Researcher: The target is the ATP-dependent Clp protease proteolytic subunit from bacteria, with this sequence: MEPFHIGGQIAEGTDNAIFDAVARKIANGYRELTLTINSTGGCVGTSIAIYSMLRSLPIPVTTYVIGTCQSAAVLIFLAGSKRLITPSSTLMTHGPARQTSQSITLEVAEQIVEALKCDHHAMATIISERLGIDHDGALQYILSEHWFSAEEATKAKFATEISELCHESPILR

The starting nanobody, numbered sequentially along its chain, is: QVQLVESGGGLVQAGGSLRLSCAASGSISKQFLVGWYRQAPGKQRELVAAIFSGSNTFYADSVKGRFTLSRDNAKNTVYLQMNSLKPEDTAVYYCNVLQKTDYWGQGTQVTVSS

Modeller: All structures and binding effects here are computed predictions, not experimental findings.

Researcher: In the binder's CDR3, Leu98 rests against target Arg31 and Pro58, and Asp102 forms a salt bridge with that same arginine. What do L98Y and D102R do together?

Modeller: Predicted binding is much weaker, and no reliable pose emerges. Putting a positive charge opposite target Arg31 probably turns attraction into repulsion. The larger tyrosine may also crowd the site, and this design cannot separate those effects.

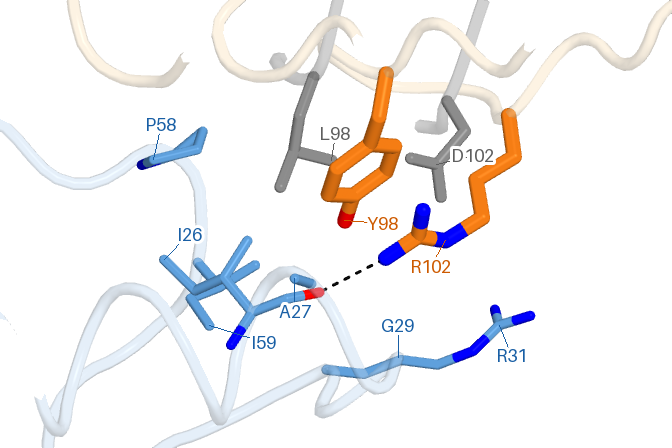
L98Y and D102R near target Arg31, Pro58 and Ile59, with old side chains in gray, new ones in orange and target residues in blue. The close-ups each come from a single predicted structure, whose polar contacts are dashed; the description keeps to bonds found in a majority of the models.

Researcher: What about L33R with F52Y? Binder Leu33 in CDR1 only grazes target Ile26 and Pro58, while Phe52 in CDR2 lies against target Val22, Ala23 and Leu57.

Modeller: The modelled interaction gets far weaker, with no dependable placement of the binder. Both substitutions bring polar groups to a nonpolar patch. Burying a charge or a hydroxyl without a partner is costly, so either could be responsible.

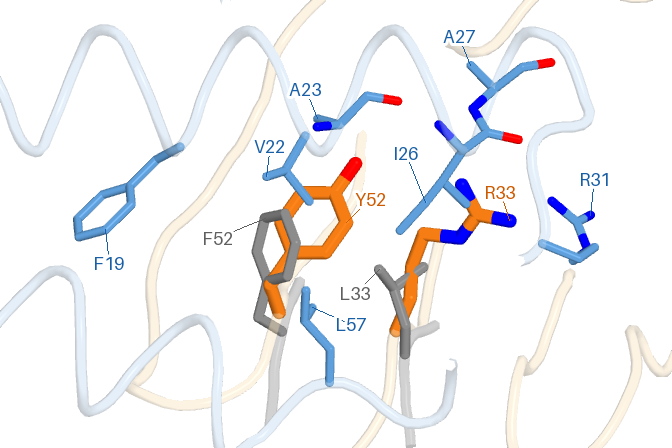
L33R and F52Y, laid onto the earlier design's pose, near target Val22, Ala23, Ile26 and Leu57.

Researcher: Binder Gln31 in CDR1 hydrogen-bonds to the backbone of target Arg55 and touches Ser56 and Pro58. Binder Phe58 in CDR2 sits on target Ala23 and Arg24. How do Q31N and F58W fare?

Modeller: Predicted binding is much stronger, and this design becomes the incumbent. Binder Asn31 keeps the contacts with target Ser56 and Pro58 but loses the hydrogen bond. Binder Trp58 covers target Phe19, Asp20 and Ala23, and hydrogen-bonds to Asp20. Tryptophan's broader ring and its NH donor offer a plausible explanation, though neither substitution appears alone.

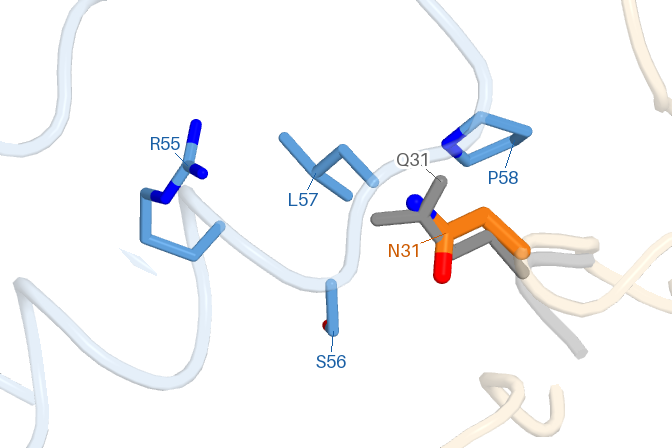
Q31N beside target Arg55, Ser56, Leu57 and Pro58.

Researcher: With those two in place, what does T57G do? Binder Thr57 in CDR2 just brushes target Phe19.

Modeller: It makes the modelled interaction weaker, so the incumbent stays. Glycine has no lasting contact with the target. Binder Asn56 also loses its contact with target Phe19, and framework Asp61 loses a salt bridge to target Arg24. Threonine may help hold the local backbone in shape, whereas glycine allows more movement.

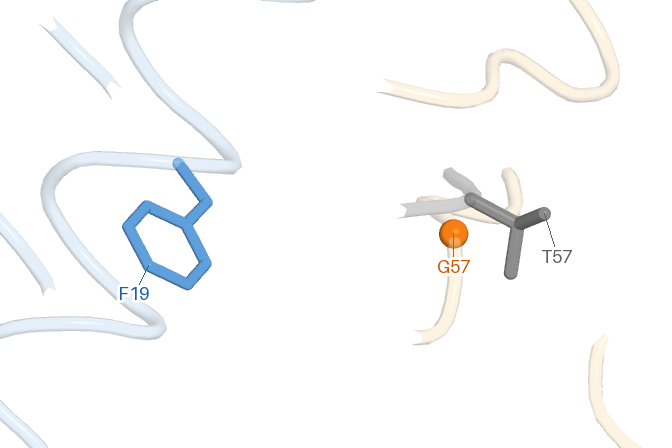
T57G near target Phe19.

Researcher: Consider D102A alone, at the binder aspartate that pairs with target Arg31.

Modeller: Predicted binding is far weaker, and the complex has no trustworthy pose. Alanine is small and unlikely to clash, so the missing carboxylate is the likely cause. That suggests the salt bridge anchors CDR3.

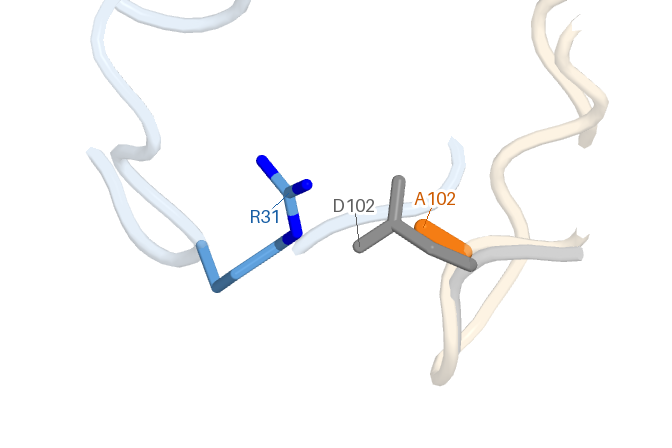
D102A opposite target Arg31.

Researcher: And L98I with D102V? In the incumbent, binder Leu98 contacts target Arg31, Pro58 and Ile59, and Asp102 still makes its salt bridge.

Modeller: The modelled interaction gets much weaker, again without a credible pose. Valine, like alanine, cannot pair with the charge on target Arg31. That could account for the whole loss, so this design says little about isoleucine at binder position 98.

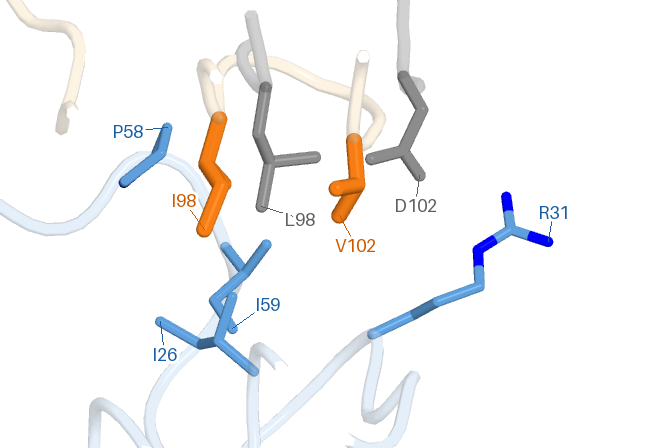
L98I and D102V near target Ile26, Arg31, Pro58 and Ile59.

Researcher: Binder Phe32 in CDR1 makes only glancing contact with target Pro58. What happens with F32Y?

Modeller: Predicted binding is about the same, and the substitution is not kept. Tyrosine skims target Ser56 and Pro58, so its hydroxyl probably has little to gain or disturb there. The salt bridge from binder Asp61 to target Arg24 disappears without an evident penalty.

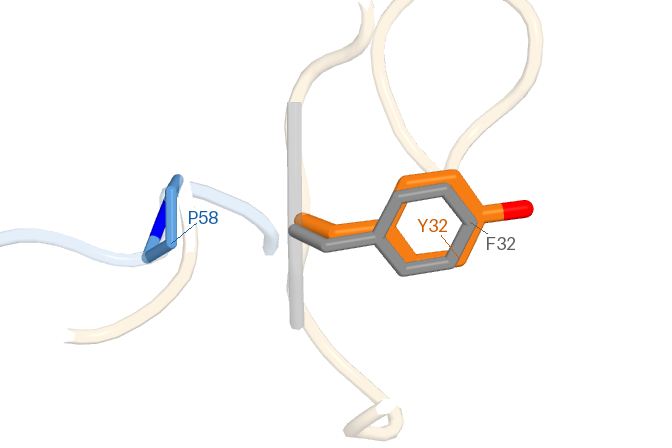
F32Y beside target Pro58.

Researcher: How about N56R in CDR2, where the binder's asparagine leans on target Phe19?

Modeller: Here the modelled interaction gets much stronger, giving a new incumbent. Binder Arg56 keeps the Phe19 contact and adds a hydrogen bond to target Asn16. Its long side chain seems suited to lying along an aromatic ring while reaching a polar partner beyond.

Other contacts appear too. Binder Tyr37 in the framework hydrogen-bonds to target Arg31, binder Phe52 gains contact with target Ala23, and binder Lys100 forms a backbone-to-backbone hydrogen bond with target Pro58. Part of the benefit may come from the whole nanobody seating better.

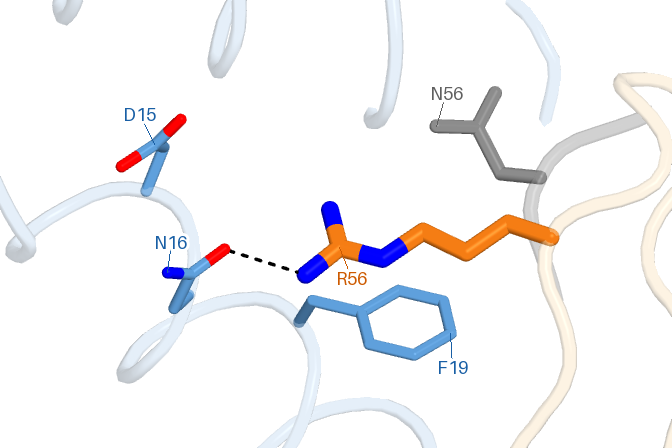
N56R near target Asp15, Asn16 and Phe19.

Researcher: Binder Leu33 now lies against target Ile26. What is the effect of L33I?

Modeller: Predicted binding is stronger, and L33I joins Q31N, N56R and F58W in the incumbent. The isoleucine rests on target Pro58 instead of Ile26. It has leucine's size and nonpolar character but branches closer to the backbone, which may fit this spot better. The exchange of contacts alone does not explain the gain.

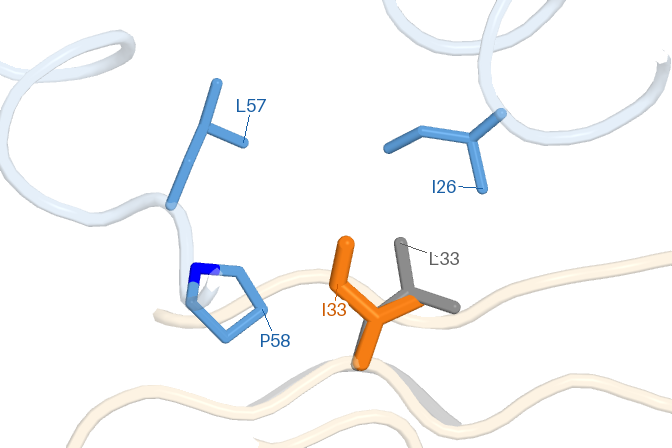
L33I among target Ile26, Leu57 and Pro58.

Researcher: In CDR3, binder Lys100 has that backbone bond to target Pro58, and Asp102 pairs with target Arg31. What do K100D and D102E give?

Modeller: The modelled interaction is essentially unchanged, so neither is carried forward. Binder Glu102 keeps the salt bridge, while Asp100 has no steady partner on the target. Position 102 appears to need a negative charge more than an exact length, and the backbone bond at 100 looks dispensable.

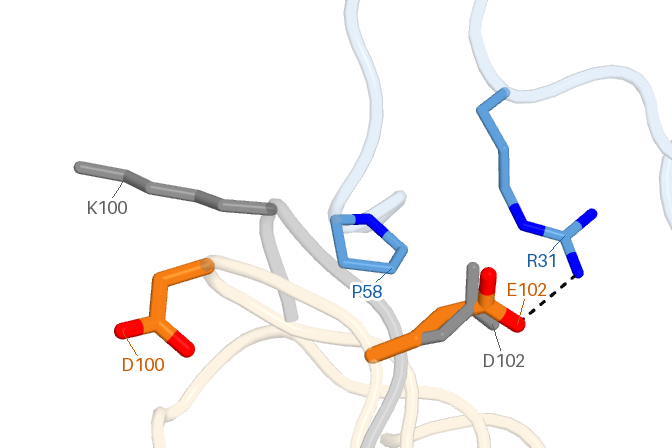
K100D and D102E near target Arg31 and Pro58.

Researcher: Take F52I with L98F. Binder Phe52 spans target Phe19, Ala23, Ile26 and Leu57, and binder Leu98 touches target Arg31, Pro58 and Ile59.

Modeller: That pair leaves predicted binding far weaker. Binder Ile52 no longer reaches target Leu57, and binder Phe98 loses target Pro58, though their other contacts remain. The hydrogen bonds from binder Tyr37 and Lys100 go, as does the contact of binder Asn31 with target Ser56.

Binder Ile33, Ser53 and Trp58 gain contacts with target Ile26, Ser56 and Asp20 respectively, without making up the loss. Shrinking one nonpolar side chain and enlarging another probably shifts the fit, but their shares are unknown.

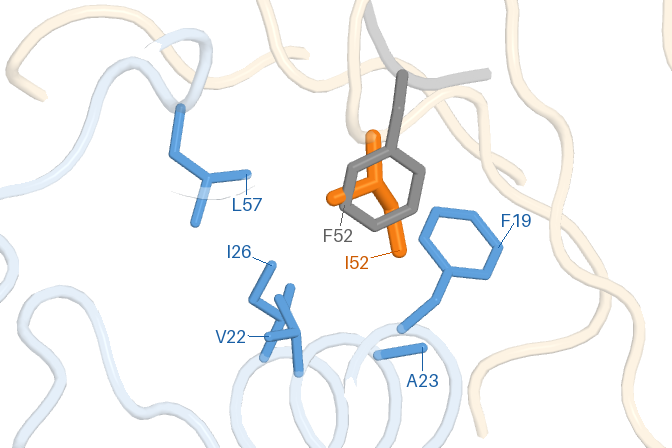
F52I near target Phe19, Val22, Ala23, Ile26 and Leu57.

Researcher: What if L98F comes with K100H instead? Those replace the binder leucine on target Arg31, Pro58 and Ile59, and the lysine whose backbone bonds to Pro58.

Modeller: The modelled interaction gets far weaker, and no convincing pose is found. Every design with an aromatic ring at binder position 98 has fared badly, which suggests limited room there. Each also carries a second substitution, however, so histidine may contribute here.

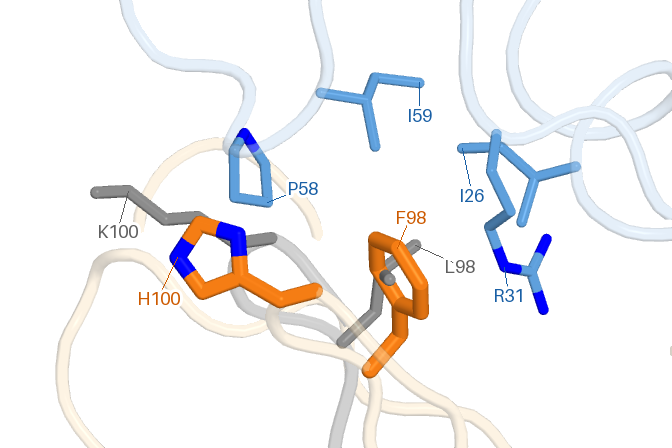
L98F and K100H near target Ile26, Arg31, Pro58 and Ile59.

Researcher: In CDR1, binder Asn31 touches target Ser56, and binder Ile33 touches target Pro58. How do N31I and I33M turn out?

Modeller: Predicted binding is much weaker, with the binder's position left uncertain. Isoleucine removes a polar group beside target Ser56, while methionine replaces a compact branched side chain with a longer, more flexible one. Either might unsettle the loop, but there are no reliable contacts to decide between them.

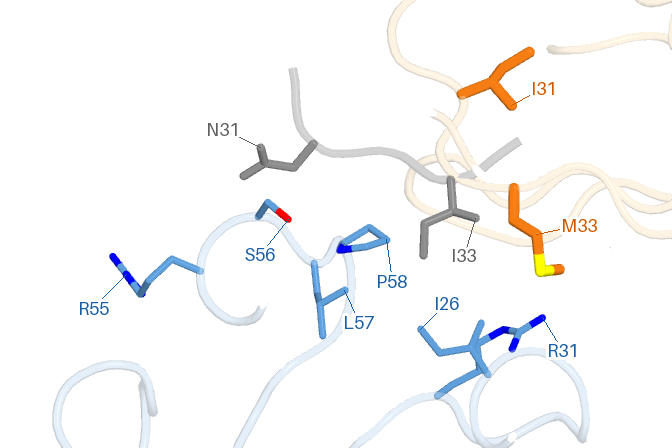
N31I and I33M near target Ile26, Arg55, Ser56, Leu57 and Pro58.

Researcher: And I33F with T57N? Binder Ile33 sits on target Pro58, and binder Thr57 is only just in reach of target Phe19.

Modeller: They make the modelled interaction much weaker. Binder Phe33 contacts both target Ile26 and Pro58, while Asn57 holds no steady contact. Binder Phe52 leaves target Phe19 and Ile26 for Val22, and binder Tyr37 loses its hydrogen bond.

Binder Leu47 gains contact with target Ala23, and binder Ser53 gains a backbone hydrogen bond to target Ser56, but these do not compensate. The new ring may displace Phe52. Losing the threonine could matter too, given the result with T57G.

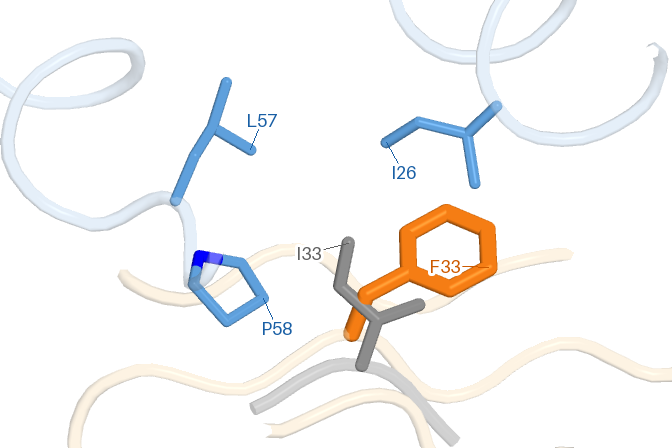
I33F near target Ile26, Leu57 and Pro58.

Researcher: What does F52L do by itself to the binder ring that covers target Phe19, Ala23, Ile26 and Leu57?

Modeller: Predicted binding is weaker, and the incumbent keeps Phe52. Leucine only grazes target Phe19 and Ala23. Binder Tyr37 also loses its bond to target Arg31, binder Trp58 loses target Arg24, and binder Leu98 loses target Pro58. Being nonpolar is apparently not enough here: the broad ring probably fills the patch and steadies the surrounding contacts.

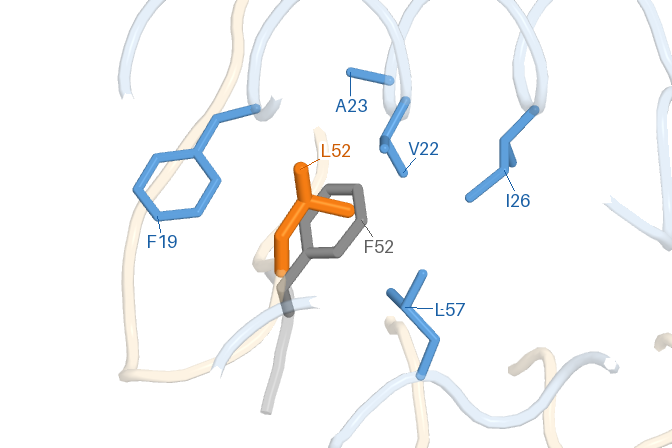
F52L near target Phe19, Val22, Ala23, Ile26 and Leu57.

Researcher: Binder Lys100 meets target Pro58 through its backbone. What follows from reversing its charge with K100E?

Modeller: There is little change in predicted binding, and the substitution is not adopted. Glutamate makes no persistent target contact, and the hydrogen bond from binder Tyr37 to target Arg31 is lost. Neither that bond nor a positive charge at binder position 100 seems essential.

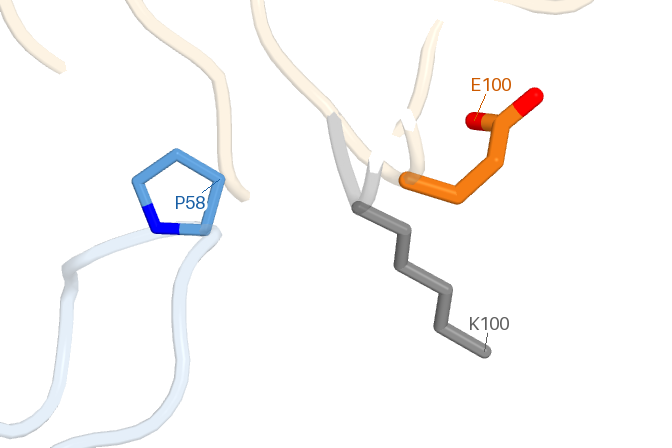
K100E near target Pro58.

Researcher: What about L98I alone, where the binder's leucine meets target Arg31, Pro58 and Ile59?

Modeller: The modelled interaction stays about level, so the incumbent stands. Isoleucine keeps target Arg31 and Pro58 and trades Ile59 for Ile26. Binder Ile33 gains target Ile26 as Phe52 loses it, binder Asp102 gains packing against target Arg31, and the salt bridge from binder Asp61 goes.

A similarly sized aliphatic residue seems to serve equally well. This points to D102V as the likely problem in the earlier pairing, although the incumbent has changed since then.

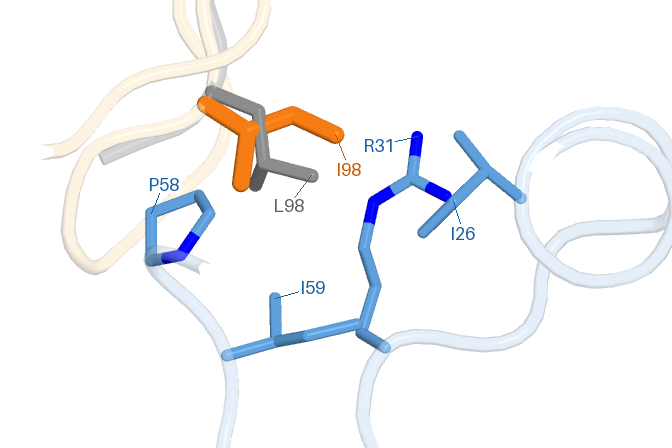
L98I near target Ile26, Arg31, Pro58 and Ile59.

Researcher: Which design is best overall?

Modeller: The one carrying Q31N, L33I, N56R and F58W. Its predicted binding is much stronger than that of the starting nanobody, and its interface is modelled with confidence. Its sequence is: QVQLVESGGGLVQAGGSLRLSCAASGSISKNFIVGWYRQAPGKQRELVAAIFSGSRTWYADSVKGRFTLSRDNAKNTVYLQMNSLKPEDTAVYYCNVLQKTDYWGQGTQVTVSS

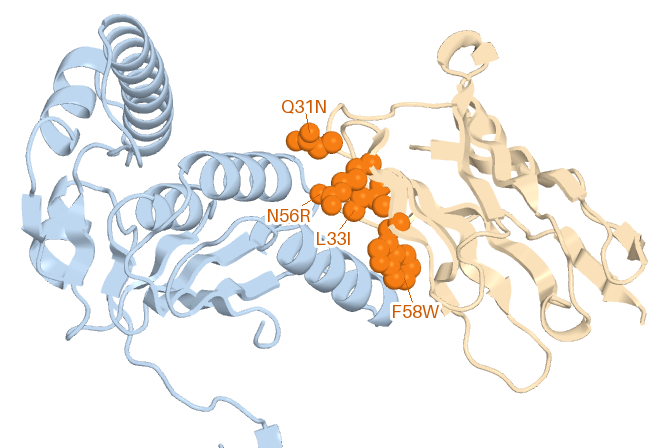
The whole final complex, with the target in pale blue, the binder in pale orange and side chains that differ from the start as orange spheres.

Researcher: What does this target want from a binder?

Modeller: The predictions favor nonpolar cover for the target helix bearing Phe19, Ala23 and Ile26 and for the loop around Pro58, with polar partners at the edges.

On the binder, they favor phenylalanine at 52 to span that patch, and arginine at 56 to lie on target Phe19 and bond to Asn16. Tryptophan at 58 reaches target Asp20, though its benefit is only seen together with asparagine at 31. Against target Pro58, they favor isoleucine at binder position 33 and leucine or isoleucine at 98. Binder position 102 needs aspartate or glutamate to pair with target Arg31. Positions 32 and 100 tolerate some change.

They argue against removing the negative charge at binder position 102, shrinking the ring at 52, or putting glycine at 57. Aromatic rings at 98 and larger or charged side chains at 33 also look unfavorable, although that evidence comes only from paired substitutions.